# Substitutions in a nanobody against a Paenibacillaceae acetyltransferase

The target is an acetyltransferase from Paenibacillaceae, or possibly one domain of it. Its binding site consists mostly of helices and loops, which offer charged side chains, aromatic rings and exposed backbone.

Target sequence: MTYTYRKDRTNIDWTQVTRLLNGFGLTDCTPEQTERAFVNSAVNVFVFDGGQLIGCGRALSDGISQAAVYNIAVDEAYHHQGLGKKIIALILEETAGCNVVLYTHPDTVGWYEEQGFRRMKTGLALYHPDRISKLAGMGFI

The starting binder is a 121-residue nanobody: EVKLVESGGGLVQPGGSLRLSCAASGRTSSIGSMGWYRQTPGKQRDLVAGIRLNGDTKYGDSVKGRFTISRDNTKNTVYLQMNSLKPEDTAVYYCAAIPAGFGGHDGSYYWGQGTQVTVSS

Predicted structure:
């Protein structure tokens, strides 16, 4: 199986990206909002099997020293093949000069540690009031 | 801790039906997508069906049109309706879930203990 990894937004179907991200509970966005988030991100990664979107990821960055990773998702039918790790690796290549941060579900921290991330002891988040109760209930804070 | 418990497996004749259930308990707010995998003695667990938090479903090619996955979020339970069963469907069926807000991959699945399904005349 040969999958296509793309970093550009040419002919991206934002409805497909949105369904993938919303389906995993990563976002609760419209396709227009999803497109805007990716357009405003310094790094985009999309993964295709033929014409079918099967994965994505993005990072915010100043291009100088700081980057933050968001929205890493892979279609369930394509799990256990290393696609998530490759999306991360591509993002890290594009942000090689930066400190790279993220936050994730407590039960998934180990997966990111396998990618070389370390737990940040001085991390602080001011989550939006509409989301803080759900995030606290899931153990993000 | 998240715990998944399967039920509903058993012996059935070719062409028959079974319904599997998987009840989740513990930190159920951590549960995102849920689904079913199956494994034969050939070692690989193959995706049978998945259902995301938004209701989207995905099926393995060999079960499309015969199996239906559904989810009752109030009971934290996922079901697999298996119709038109074939001897090739014989396997251990595992309930699986991934953390909410996580996009899926190896290594962070919650797994049940498995339930045997045997299709034979």
């Amino acid at each position: 199986m040969t999958y296509t990894y793309r970093k550009d937004r040419t002919n991206i179907d934002w409805t497909q990206v949105t369904r993938l991200l919303n389906g995993f509970g990563l976002t609760d966005c419209t396709p227009e909002q999803t497109e805007r988030a990716f357009v405003n991100s310094a790094v985009n990664v999309f993964v295709f099997d033929g014409g079918q979107l099967i994965g994505c990821g993005r990072a915010l960055s100043d291009g100088i020293s700081q980057a933050a990773v968001y929205n890493i998702a892979v279609d369930e039918a394509y799990h256990h093949q290393g696609l998530g790790k490759k999306i991360i690796a591509l993002i890290l290549e594009e942000t090689a000069g930066c400190n790279v941060v993220l936050y994730t579900h407590p039960d998934t921290v180990g997966w990111y540690e396998e990618q070389g991330f370390r737990r940040m002891k001085t991390g602080l988040a001011l989550y939006h009031p509409d989301r803080i109760s759900k995030l606290a209930g899931m153990g993000f804070i | 801790e998240v715990k998944l418990v399967e039920s509903g497996g058993g012996l059935v004749q070719p062409g028959g039906s079974l319904r599997l259930s998987c009840a989740a308990s513990g930190r159920t707010s951590s549960i995102g997508s849920m689904g079913w995998y199956r494994q034969t003695p050939g070692k690989q667990r193959d995706l049978v069906a998945g259902i995301r938090l938004n209701g989207d479903t995905k099926y393995g090619d060999s079960v499309k049109g015969r199996f239906t996955i559904s989810r009752d979020n109030t009971k934290n339970t996922v079901y697999l309706q298996m119709n038109s069963l074939k001897p090739e469907d014989t396997a251990v069926y595992y309930c699986a879930a991934i953390p909410a807000g996580f996009g899926g991959h190896d290594g962070s699945y919650y797994w049940g203990q498995g339930t045997q399904v045997t299709v034979s005349s």

Every structure here, and every judgment of whether binding rises, falls or holds, is computed rather than measured. Each variant is built on and compared with the parent, the best design so far. Numbering runs sequentially along each chain, without an antibody scheme. Target residues are labelled as such, and all others are the binder's.

1. The first variant combines S29->Q in CDR1 with G101->M and H105->D in CDR3. S29 and G101 hydrogen-bond to the backbone of target G137 and F24, respectively, and binder H105 rests against target W111. The variant is predicted to be better able to bind, and becomes the parent. Q29 lies against target G137, M101 keeps the backbone bond while reaching target L135 and F140, and D105 hydrogen-bonds to target W111. Added hydrophobic burial and the new bond may both help, but neither is tested alone.

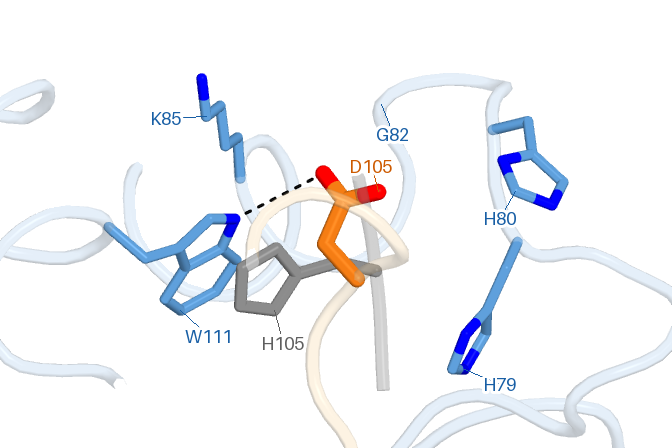
H105->D, with the old side chain in gray, the new one in orange, and target residues including H79, H80 and W111 in blue. Only one of the repeated predictions is pictured each time, with dashes for its possible hydrogen bonds; the text counts only contacts that most of the models share.

2. G103->L replaces a CDR3 glycine whose backbone hydrogen-bonds to target V74 and H79. In the model, this binder falls far short of the parent, which stays. No reliable bound arrangement emerges, so contacts cannot explain the loss, though leucine may not fit the loop shape that glycine allows.

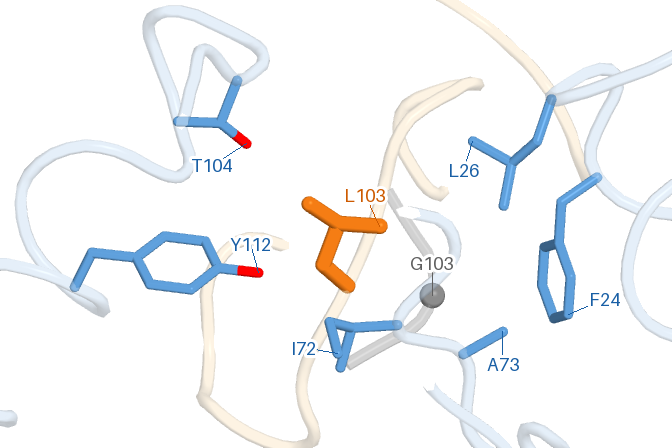
G103->L with target F24, L26, I72 and Y112.

3. Y110->N removes a CDR3 tyrosine that leans on target D107 and hydrogen-bonds to it. All told, the variant is expected to bind more weakly, and is dropped. N110 makes no lasting contact, probably because asparagine is too short to put a hydrogen-bond donor beside that carboxylate.

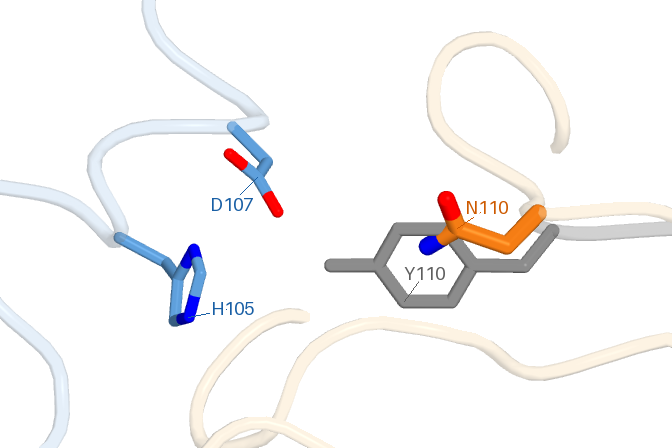
Y110->N with target H105 and D107.

4. S33->A, M101->Y and D105->W come together. S33 in CDR1 hydrogen-bonds to target E76, M101 engages target F24, L135 and F140, and D105 bonds to target W111. Predicted affinity worsens greatly, and the parent stands. A33 touches target F24, Y101 meets target L26, H105, M138 and F140, and W105 lies on target W111. All three positions lose their hydrogen bonds, which nonpolar contact apparently cannot replace.

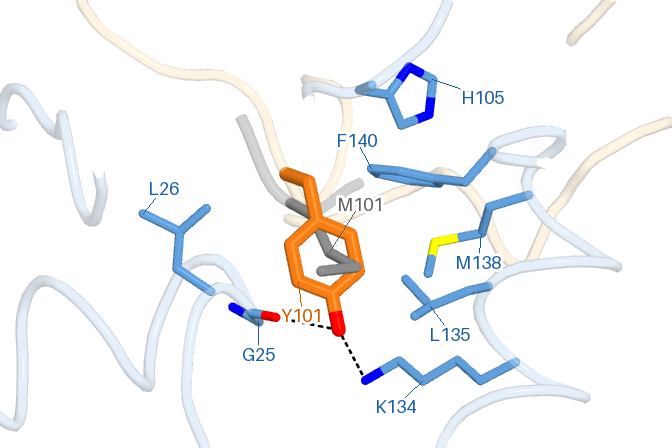
M101->Y with target L26, H105, L135, M138 and F140.

5. G50->Y puts a ring at a CDR2 position with no stable target contact. Its computed effect is to improve binding, and it is carried forward. Y50 hydrogen-bonds to target D75 and lies against target E76 and A77, while framework Y37 gains contact with target H80. Tyrosine likely fills unused space while offering a hydroxyl to an acidic loop.

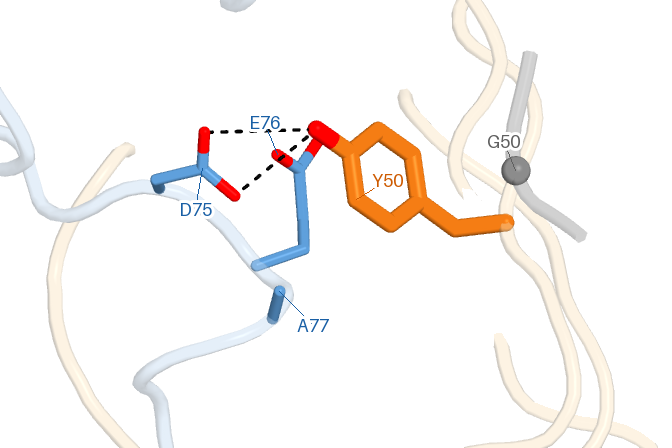
G50->Y with target D75, E76 and A77.

6. G103->M alters the glycine that pairs backbone to backbone with target V74. The variant is modelled as a weaker binder and is set aside. M103 reaches target L26, Y70, I72 and Y112 and bonds to the last through its backbone, but the bond to target V74 disappears. Making room for a side chain seems to cost more than its contacts return.

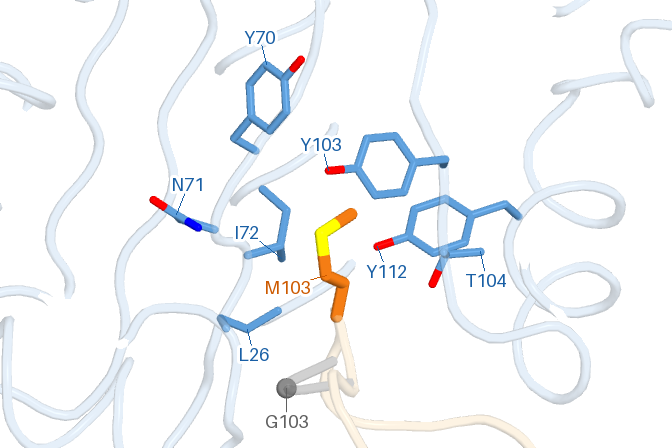
G103->M with target L26, Y70, I72 and Y112.

7. This variant carries R52->S, A100->V and G104->R. R52 in CDR2 touches target G23 and forms a salt bridge with target E76. In CDR3, A100 grazes target F24, H105 and M138, and the G104 backbone bonds to target H79. The substitutions are predicted to leave the nanobody far less able to bind, and are discarded. The bound structure is too uncertain to interpret. A lost salt bridge and a crowded CDR3 are both possible causes.

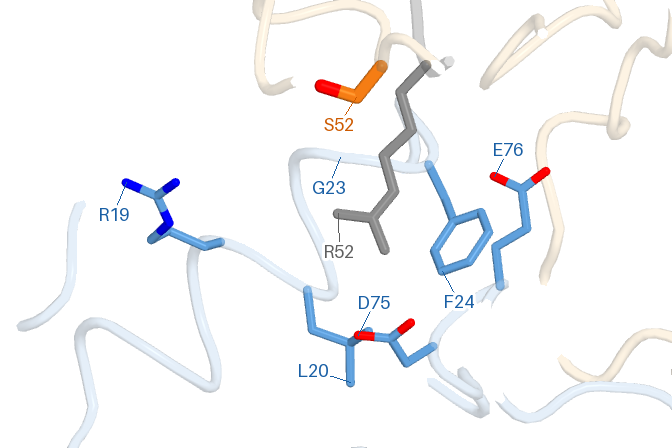
R52->S with target G23, F24, D75 and E76.

8. S108->P changes a CDR3 serine that sits against target T108. In the model, this binder performs about like the parent, which is retained. P108 has no persistent contact and Y37 leaves target H80, while L53 and N54 gain bonds to the backbone of target G23 and R19. These gains and losses may cancel.

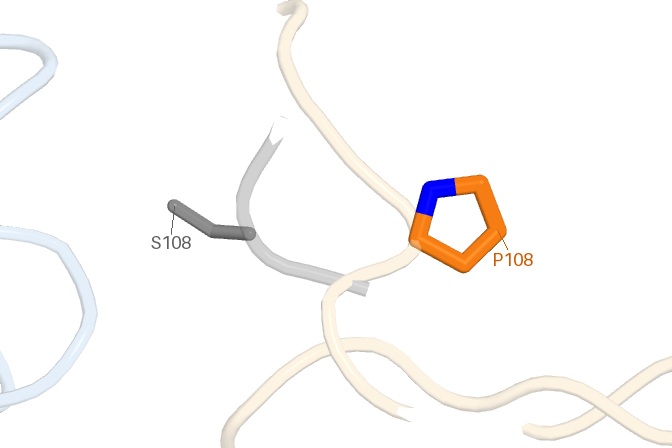
S108->P, with the old binder overlaid on the new pose and no target residue near enough to draw.

9. A100->L, F102->T and D106->F all fall in CDR3. A100 only brushes the target, F102 lies against target T108 and W111, and D106 touches target H80. Overall, the variant is expected to bind far more weakly, and is not kept. L100 meets target M138, T102 hydrogen-bonds to target T108, and F106 takes up the former partners of F102. A ring supplied from elsewhere in the loop may be a poor replacement, though the three effects cannot be separated.

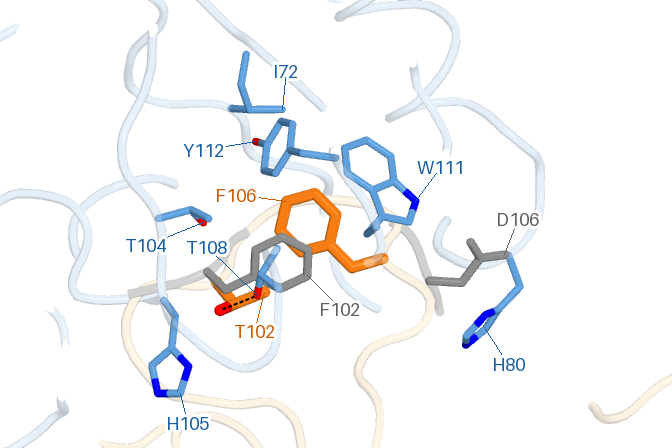
F102->T and D106->F with target H80, T108 and W111.

10. Next are P99->N, G103->K and D105->T. P99 in CDR3 contacts target H105 and T108, and G103 bonds to target V74. In this parent, D105 bonds to target H79 and the backbone of target H80, G82, L83 and G84. Computed affinity falls sharply, so the parent remains. N99 keeps only target H105, K103 skims target L26 and I72, and T105 rests on target W111. Losing so much backbone recognition, including the bond from M101 to target F24, is a likely cause.

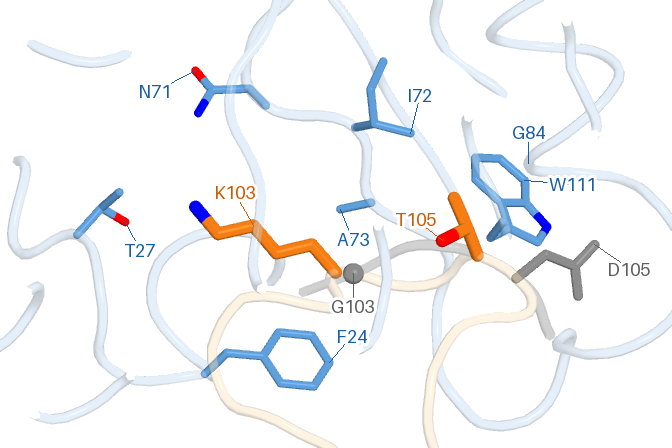
D105->T and G103->K with target I72, G84 and W111.

11. Q29->F and M101->I accompany the reversion D105->H. Q29 touches target G137, the M101 side chain meets target L135, M138 and F140, and D105 holds the backbone around target G82. The predicted effect is reduced binding, and none is adopted. F29 adds target M138, I101 keeps its backbone bond but shifts its side chain to target L26, and binder H105 settles among target I72, T108, W111 and Y112. Branched isoleucine may lack methionine's reach, and histidine probably cannot accept several backbone NH bonds as a carboxylate can.

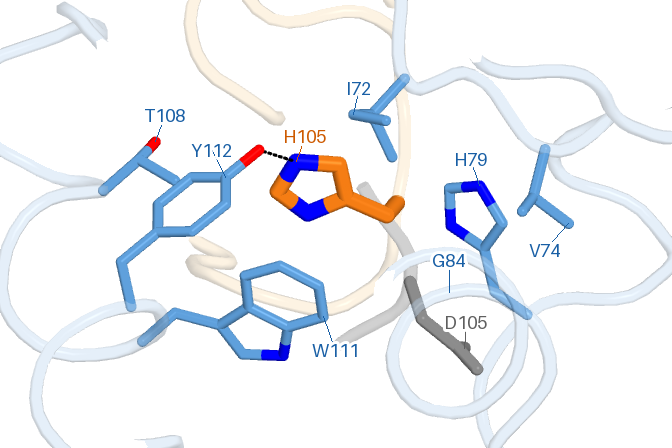
D105->H with target I72, T108, W111 and Y112.

12. G103->Y places an aromatic residue where glycine bonds to target V74. It behaves in the model as a much poorer binder, and glycine stays. Y103 contacts target I72, A73, W111 and Y112, but the backbone bond is lost and F102 leaves target W111. Since leucine and methionine also fare worse, the position probably needs glycine's small size or backbone freedom.

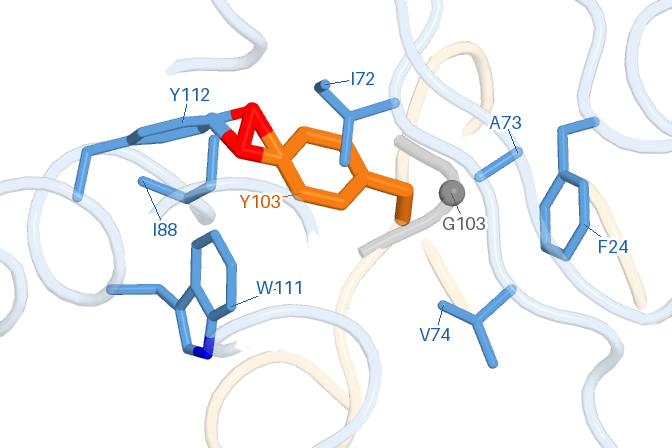
G103->Y with target I72, V74, W111 and Y112.

13. A100->P replaces the alanine that lightly touches target F24, H105 and M138. This variant is predicted to be less able to bind, and is dropped. P100 presses on target H105, while neighboring M101 trades target L135 for target L26. Proline's constrained backbone may redirect the loop.

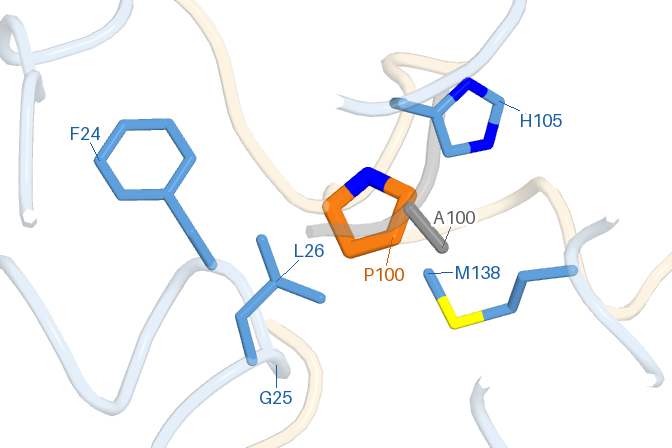
A100->P with target F24, L26, H105 and M138.

14. Q29->N, F102->R and D105->Q are combined. Q29 contacts target G137, F102 covers target T108 and W111, and D105 bonds to the backbone around target G82. The modelled binder greatly underperforms the parent, which stays. N29 hardly reaches the target, R102 keeps only target T108, and Q105 turns to target W111 and Y112. Losing both the aromatic packing and the carboxylate's bonds plausibly accounts for the drop.

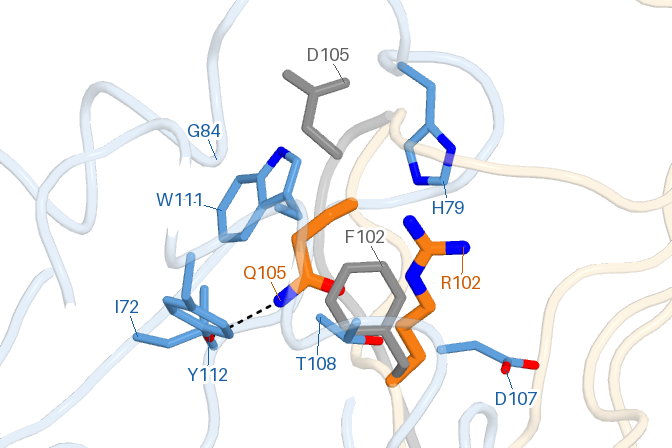
D105->Q and F102->R with target T108, W111 and Y112.

15. G55->D changes a CDR2 glycine that has no consistent target contact. On balance, the variant is expected to bind more strongly, and becomes the parent. D55 has no such contact either, but L53 and N54 gain bonds to the backbone of target G23 and R19, and Q29 reaches target M138. Aspartate may favor a useful CDR2 shape. However, the same bonds appear in variant 8 without a net gain, so contacts do not fully explain the result.

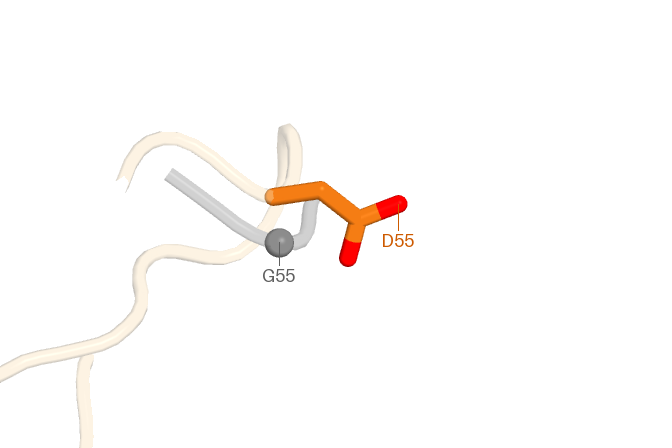
G55->D, with no target residue near enough to draw.

16. P99->Y replaces the proline seated against target H105 and T108. Predicted affinity worsens greatly, and proline is retained. Y99 keeps target H105 and hydrogen-bonds to target D107, but Y110 loses its packing there, and neither Y99 nor S108 rests on target T108. The larger ring probably displaces its neighbors, and proline's rigidity may also be missed.

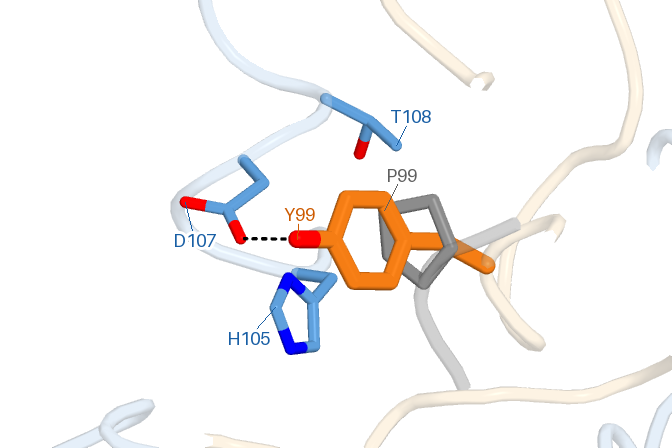
P99->Y with target H105, D107 and T108.

The best design is variant 15, carrying S29->Q, G50->Y, G55->D, G101->M and H105->D. It is predicted to bind far better than the starting nanobody, and its interface is modelled with confidence.

Final sequence: EVKLVESGGGLVQPGGSLRLSCAASGRTQSIGSMGWYRQTPGKQRDLVAYIRLNDDTKYGDSVKGRFTISRDNTKNTVYLQMNSLKPEDTAVYYCAAIPAMFGGDDGSYYWGQGTQVTVSS

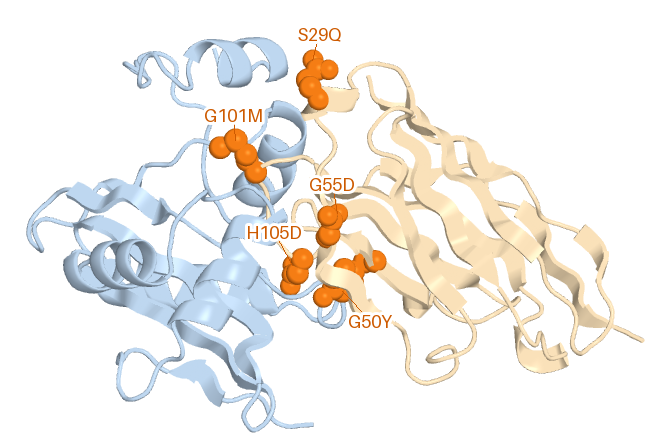
The final complex, with the target in pale blue, the binder in pale orange and the side chains that differ from the start as orange spheres.

For this target, the predictions favor a CDR2 that meets acidic target D75 and E76 with tyrosine at 50 and positive charges at 52 and 58, while D56 pairs with target R19. Aspartate at 55 appears to help indirectly.

In CDR3, they favor compact P99 against target H105 and T108, a small alanine at 100, and tyrosine at 110 to reach target D107. Glycine at 103 preserves the backbone bond to target V74. They also favor a long, flexible hydrophobic residue at 101 for target L135 and F140, an aromatic ring at 102 beside target W111, and aspartate at 105 for the backbone of target G82 to G84, although these three positions are only tested in combinations.

The predictions argue against adding a side chain at 103, bulk at 99 or proline at 100, and against shortening residue 110. New side-chain contacts tend not to pay when they displace hydrogen bonds to the target's backbone.